# Designing a nanobody against phenol hydroxylase

The target is phenol hydroxylase from Gammaproteobacteria, possibly just one domain of it.

Target sequence: MMVNSNVESDEPIKQAHFVHVTGILKNKFVEFDYSIGTPTLYVELVLPFKQFRQFCIKHDVEELTTEQQHEVELDKLKWRHGQLD

Starting nanobody, numbered sequentially: QVQLVESGGGLVQTGGSLRLSCAASGRSLMGYSMGWFRQAPGKEREFVSSIRWLGGNTFYANSVKGRFTISRDNAKNTVYLQMNSLKAEDTAVYYCAARTDDDGDPTDPSSYDYWGQGTQVTVSS

Co-folded model of the target and the binder:
Amino acid sequence: MMVNSNVESDEPIKQAHFVHVTGILKNKFVEFDYSIGTPTLYVELVLPFKQFRQFCIKHDVEELTTEQQHEVELDKLKWRHGQLD
Amino acid sequence: QVQLVESGGGLVQTGGSLRLSCAASGRSLMGYSMGWFRQAPGKEREFVSSIRWLGGNTFYANSVKGRFTISRDNAKNTVYLQMNSLKAEDTAVYYCAARTDDDGDPTDPSSYDYWGQGTQVTVSS
């Protein structure tokens, strides 16, 4: 029986990690929206400053472009007016 | 990891302006504090300006205050140095640099982990 010893045959396509800072709490914590692949599908997170910096570097996060941020804000308005997917 | 490439240098007359760009590739600049340094022939590399990774705090060498402005656009993965009222003594190779730890002195080149190749700025009368 031969063990398959492929050298890194295929890896999943890496999706972009997005961050958008939404606030600073008590001068100790960063509030931010975090999404993978799709900026409108984000989770809200909070981390201390040093951990947030490490998070950004570890995940190679990208900041939303102005256009992407606009799309996220429009999507929030759709939810506020009762439109759900 | 992160590769930094400076551009925008060139020859300009005294009193003129140039805008330097530092484009990052390979990685996002999110989380990196950034600096500009310069080196004239026969001199040590000297601090010009820096900008913090978060909050946008900026620092300037006394010799450039009021004339140079550092800024960053993380969405474009780029840092800028706007240089106005240029003087002959501003002639140098300008380097962009990045660091992941702000515990060190931002004016000390040894505090920076990644460096660009430099862009020449020459100010003539």

All structures and outcomes here are computed rather than measured, by predicting each complex and assessing its interface.

## CDR1 and the target's loop

After the replacements serine 28 to leucine and leucine 54 to histidine, the modelled interface is plausibly far less stable. In the starting design, Ser28 in CDR1 hydrogen-bonds to the target's Asp60 and the backbone of Val61, while Leu54 in CDR2 rests against the target's Phe52. The variant has no reliable pose, so its contacts are unknown, and the starting design remains the running best.

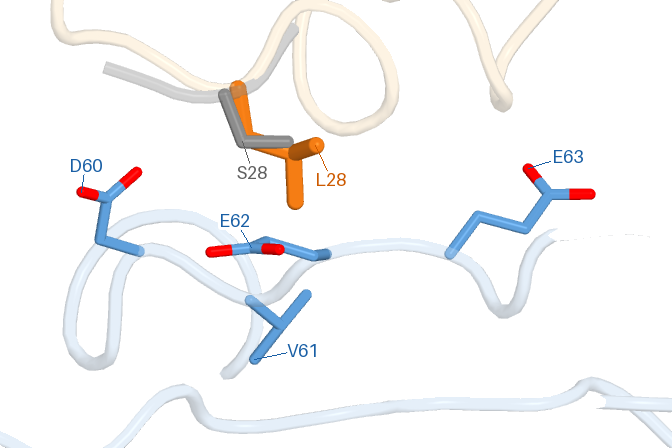
Serine 28 to leucine, overlaid on the earlier pose near target Asp60 to Glu63, with the old side chain gray, the new one orange and target residues blue. Throughout, dashed lines are the polar contacts of just the one model drawn; the text follows the consensus of the predictions, so the two can differ.

Introducing serine 28 to lysine, threonine 100 to glutamate and aspartate 101 to isoleucine sharply lowers the predicted affinity. In CDR3, Thr100 lies against the target's Ile57 and bonds to Arg53 through its backbone, whereas Asp101 only grazes Arg53. Lysine might seem a natural partner for the target's Asp60, but no credible pose emerges to show such a pairing.

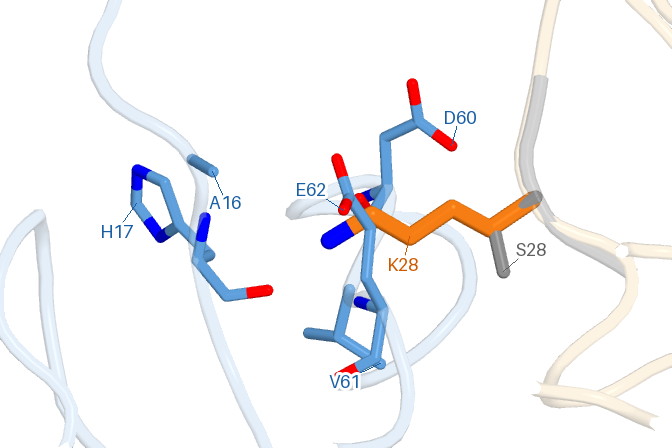
Serine 28 to lysine, overlaid on the earlier pose near target Asp60, Val61 and Glu62.

For serine 28 to threonine, methionine 30 to isoleucine and threonine 100 to isoleucine, the predicted outcome is a large loss of affinity. The binder's Met30 reaches across target Cys56, Val61, Glu62 and Glu63. Isoleucine is shorter and branches near the backbone, so it may lack that reach, though the pose is too uncertain to check.

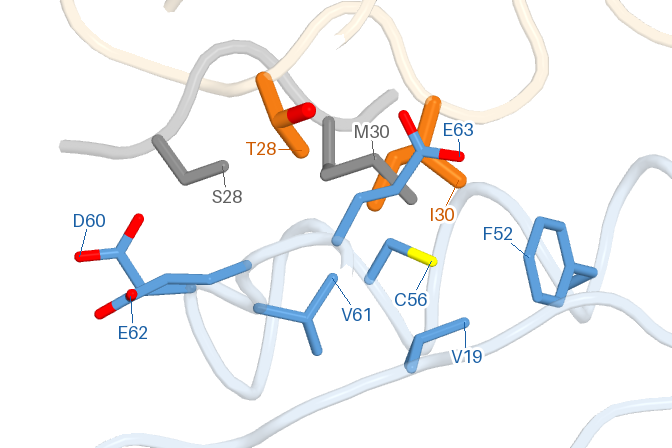
Methionine 30 to isoleucine and serine 28 to threonine, with target Phe52, Cys56 and Asp60 to Glu63.

With serine 28 to aspartate, tyrosine 32 to valine and threonine 100 to aspartate, the computed call is much worse. The binder's Tyr32 only brushes target Arg53 and Ile57. No dependable pose results, but we might suspect the new charges, one introduced beside the target's acidic Asp60 and the other beside its nonpolar Ile57.

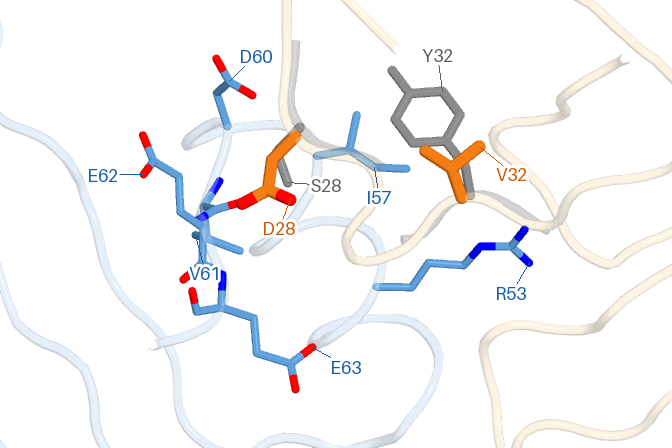
Serine 28 to aspartate and tyrosine 32 to valine, overlaid on the earlier pose near target Arg53, Ile57 and Asp60.

## CDR1 and CDR2 along the target's helix

Under glycine 31 to glutamate, tryptophan 53 to phenylalanine and leucine 54 to isoleucine, interaction is predicted to be strongly disfavoured. The binder's Gly31 comes close enough to target Arg53 to form a backbone hydrogen bond, and its Trp53 covers target Phe49, Phe52 and Arg53. Crowding at the glycine or a smaller ring could each matter, but the variant cannot be placed reliably.

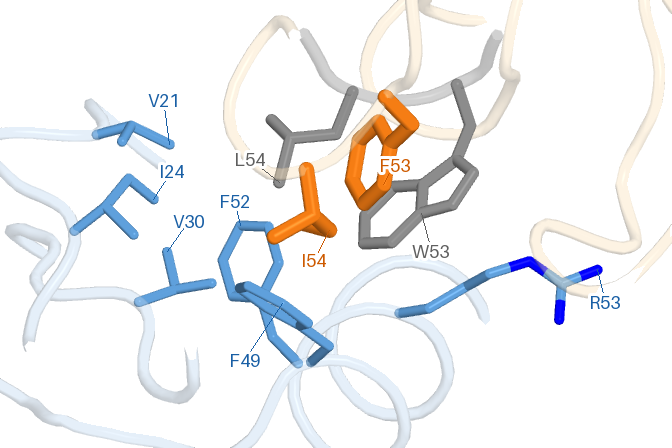
Leucine 54 to isoleucine and tryptophan 53 to phenylalanine, with target Phe49, Phe52 and Arg53.

After serine 28 to isoleucine, tyrosine 32 to valine and aspartate 101 to alanine, the modelled interface is plausibly much less stable, and its geometry is unresolved. Of the three original residues, only Ser28 makes substantial contact, at target Asp60 and Val61. Losing its hydroxyl is a possible cause, although the other two could matter by shaping the binder's loops.

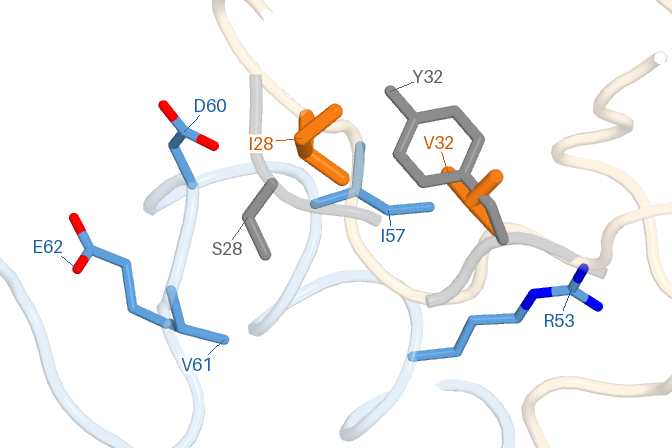
Serine 28 to isoleucine and tyrosine 32 to valine, overlaid on the earlier pose near target Arg53, Ile57, Asp60 and Val61.

Introducing tryptophan 53 to asparagine greatly lowers the predicted affinity. Because this replacement stands alone, we can attribute the loss to one position. No trustworthy pose remains, probably because a small polar amide cannot replace the broad ring that covers the target's Phe49, Phe52 and Arg53.

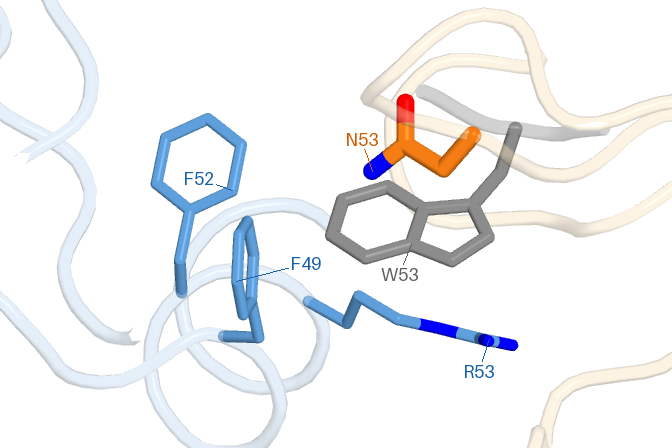
Tryptophan 53 to asparagine, with target Phe49, Phe52 and Arg53.

For arginine 27 to aspartate, serine 33 to aspartate and leucine 54 to phenylalanine, the predicted outcome is a steep loss of affinity. The binder's Arg27 hydrogen-bonds to the backbone of target Ile57 and lies against Asp60, while its Ser33 scarcely reaches Arg53. Reversing the charge beside Asp60 could be repulsive, but with three replacements and no settled pose, that remains a guess.

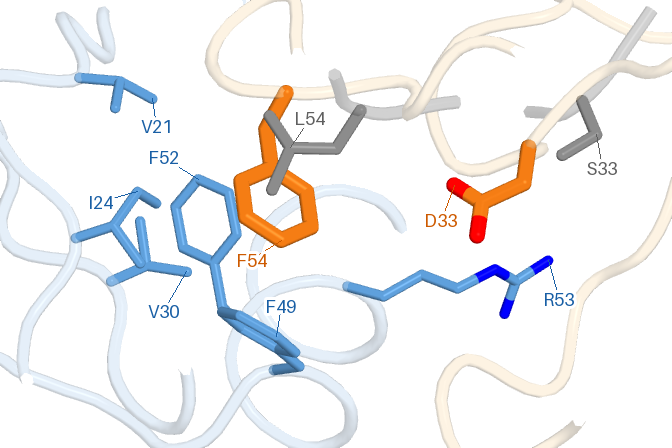
Leucine 54 to phenylalanine and serine 33 to aspartate, with target Phe49, Phe52 and Arg53.

## The polar contacts at target Asp60 and Arg53

With serine 28 to asparagine, the computed call is better. Asn28 keeps the bond from its own backbone to target Asp60, adds bonds to that residue's backbone and side chain, and packs along Asp60, Val61 and Glu62. The serine's bond to Val61 goes, and the binder's Met30 trades target Glu62 and Glu63 for Phe52. A neutral amide can both donate and accept hydrogen bonds, which probably suits this acidic loop. The variant becomes the running best.

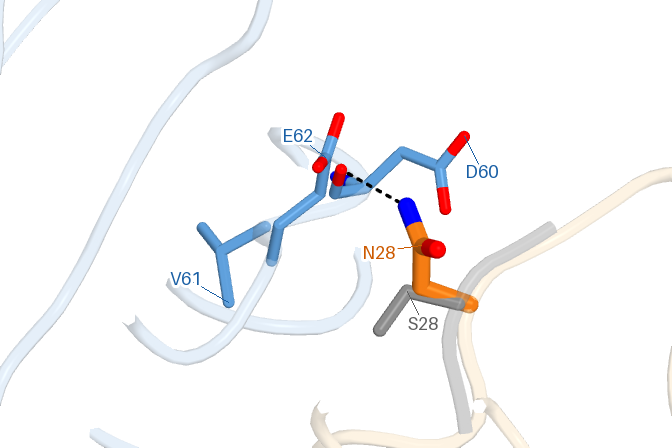
Serine 28 to asparagine, with target Asp60, Val61 and Glu62.

Under arginine 27 to leucine, threonine 100 to aspartate and aspartate 102 to glutamate, interaction is expected to be heavily disfavoured. Leucine cannot make the binder arginine's hydrogen bond to target Ile57, and aspartate is a poor match for that isoleucine's side chain. The binder's Asp102 forms a salt bridge with target Arg53, and without a convincing pose we cannot tell whether the longer glutamate could too.

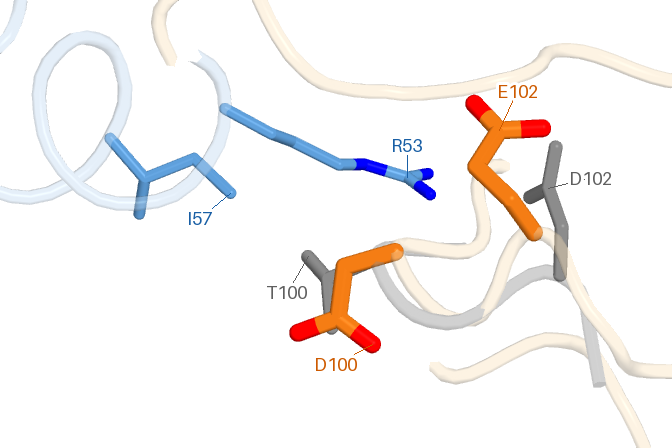
Threonine 100 to aspartate and aspartate 102 to glutamate, overlaid on the earlier pose near target Arg53 and Ile57.

After serine 33 to aspartate and aspartate 101 to threonine, the modelled interface is plausibly more stable. Asp33 turns a marginal contact with target Arg53 into a salt bridge, while position 101 still only grazes that arginine. The binder's Arg52 now sits close to it as well, a potentially repulsive pairing. The bridge is the likeliest source of the gain, though it is not tested alone, and Asp33's earlier appearance in a losing variant shows how much the accompanying replacements can matter. Both replacements join the running best.

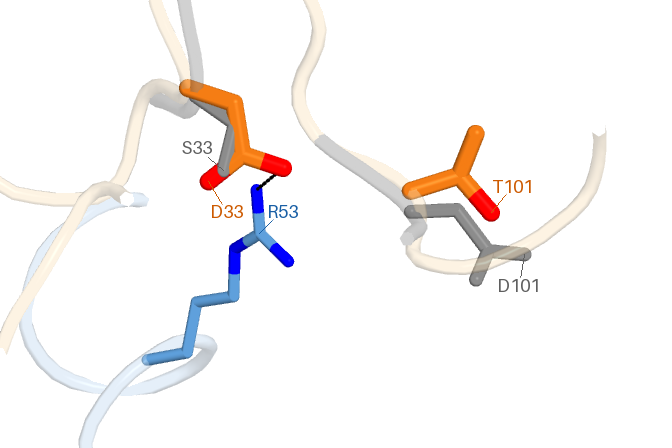
Serine 33 to aspartate and aspartate 101 to threonine, with target Arg53.

Introducing aspartate 33 to asparagine and threonine 100 to serine markedly lowers the predicted affinity. Neutral Asn33 loses the salt bridge to target Arg53, and Ser100, lacking threonine's methyl group, keeps its backbone bond but loses contact with Ile57. The binder's Arg27 also loses a salt bridge to Asp60, and its Arg99 a backbone bond to Arg53. New packing by binder Tyr32 and Asp102 apparently cannot compensate, so the running best stays.

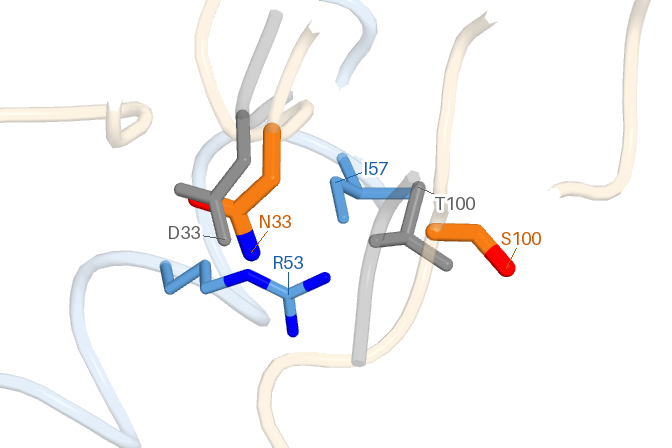
Threonine 100 to serine and aspartate 33 to asparagine, with target Arg53 and Ile57.

## The nonpolar surface around target Phe52 and Cys56

For methionine 30 to tyrosine, glycine 31 to alanine and arginine 99 to lysine, the predicted outcome is a gain of affinity. Tyr30 keeps the contacts with target Phe52, Cys56 and Val61 and extends to Val19 and Glu63, while Ala31 adds a methyl against Cys56. Positions 31 and 99 retain their backbone bonds to target Arg53 and the binder's Thr101 adds another, although Asn28 loses one bond to Asp60. Fuller packing is a reasonable explanation, but the credit cannot be divided. All three enter the running best.

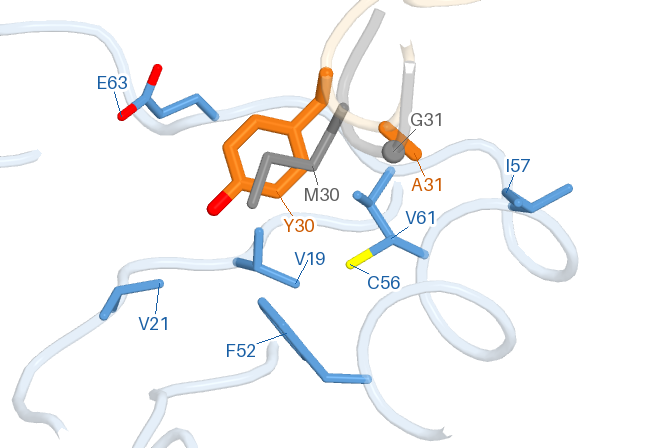
Methionine 30 to tyrosine and glycine 31 to alanine, with target Val19, Phe52, Cys56, Val61 and Glu63.

With alanine 31 to glycine, tyrosine 32 to serine and arginine 52 to serine, the computed call is far worse. Gly31 gives up target Cys56, and Ser32, like the tyrosine, hardly meets Arg53. Ser52 removes one positive charge near that arginine, but the binder's Lys99 now brings another close. Asn28 gains hydrogen bonds, while binder Arg27, Leu54 and Thr101 lose contacts with target Asp60, Phe52 and Arg53, respectively. Such scattered changes suggest that Tyr32 or Arg52 may help support the loops.

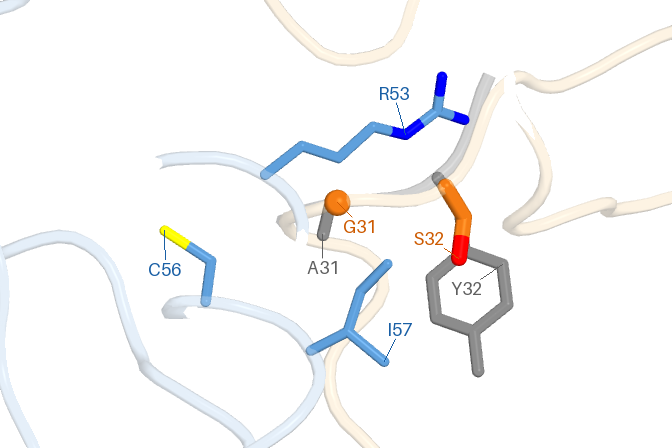
Alanine 31 to glycine and tyrosine 32 to serine, with target Arg53, Cys56 and Ile57.

Under leucine 54 to isoleucine, interaction is predicted to be essentially unaffected. Both side chains rest on target Phe49 and Phe52, and the binder's Ala31 picks up a contact with Ile57. Either isomer seems to suit these rings, which suggests that the earlier loss involving Ile54 came from its companions. The running best keeps leucine.

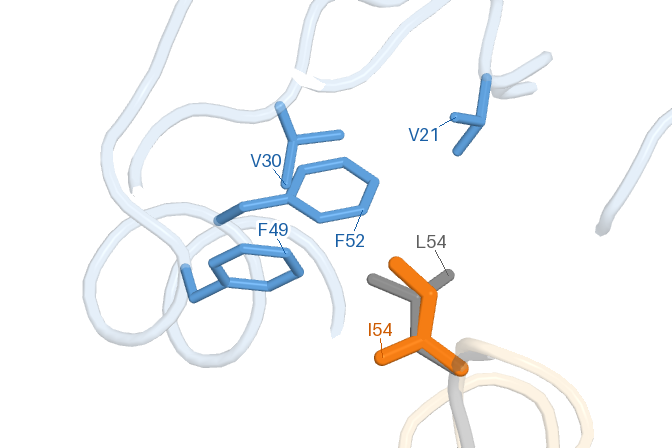
Leucine 54 to isoleucine, with target Phe49 and Phe52.

After alanine 31 to glutamate, leucine 54 to tyrosine and threonine 100 to valine, the modelled interface is plausibly far less stable. The binder's Ala31 sits against target Cys56, where a long, charged side chain may not fit. Tyrosine adds bulk beside target Phe49 and Phe52, and valine removes a hydroxyl from CDR3. No reliable pose is available to distinguish these possibilities.

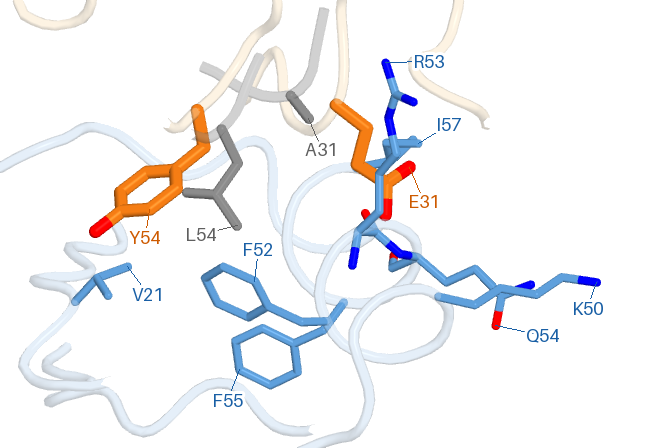
Leucine 54 to tyrosine and alanine 31 to glutamate, overlaid on the earlier pose near target Phe52, Arg53 and Ile57.

Introducing tyrosine 30 to phenylalanine leaves the predicted affinity about the same. Phe30 touches the same target residues, Val19, Phe52, Cys56, Val61 and Glu63, and the binder's Asn28 regains a bond to Asp60. The ring therefore appears to do the work, with the hydroxyl dispensable. The running best keeps tyrosine.

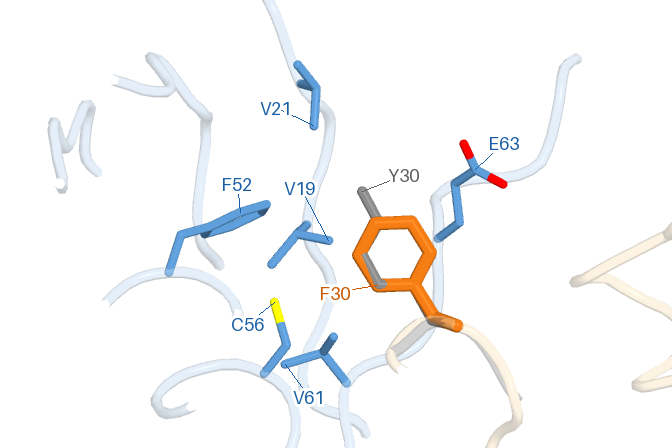
Tyrosine 30 to phenylalanine, with target Val19, Phe52, Cys56, Val61 and Glu63.

## The whole interface

The best design carries Asn28, Tyr30, Ala31, Asp33, Lys99 and Thr101. It is predicted to bind far better than the starting nanobody, and its interface is modelled with confidence.

Final sequence: QVQLVESGGGLVQTGGSLRLSCAASGRNLYAYDMGWFRQAPGKEREFVSSIRWLGGNTFYANSVKGRFTISRDNAKNTVYLQMNSLKAEDTAVYYCAAKTTDDGDPTDPSSYDYWGQGTQVTVSS

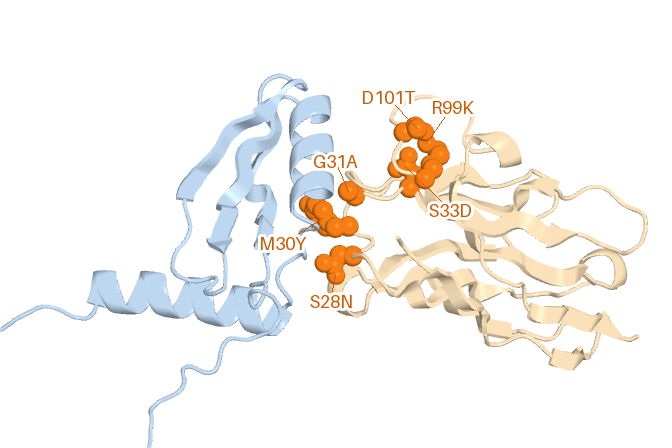
The final complex, with the target pale blue, the binder pale orange and the side chains that differ from the start as orange spheres.

The predictions favour a binder that surrounds the target's Arg53, with salt bridges from Asp33 and Asp102 and backbone hydrogen bonds from positions 31, 99, 100 and 101. At the target's acidic loop, they favour a neutral amide at binder position 28 and Arg27 paired with Asp60, while framework Asn74 bonds to Glu63.

On the target's nonpolar surface, the predictions favour an aromatic ring at binder position 30, a small side chain at 31, tryptophan at 53, and leucine or isoleucine at 54 against target Phe49 and Phe52. Threonine is worth keeping at 100, beside target Ile57, since every variant that replaces it is predicted to fare much worse, though none changes it alone.

The clearest thing to avoid is exchanging the binder's Trp53 for a small polar residue. The other warnings rest on combined replacements: nonpolar or charged residues at 28, glutamate at 31, neutralising Asp33, and removing the binder's Arg27, Tyr32 or Arg52.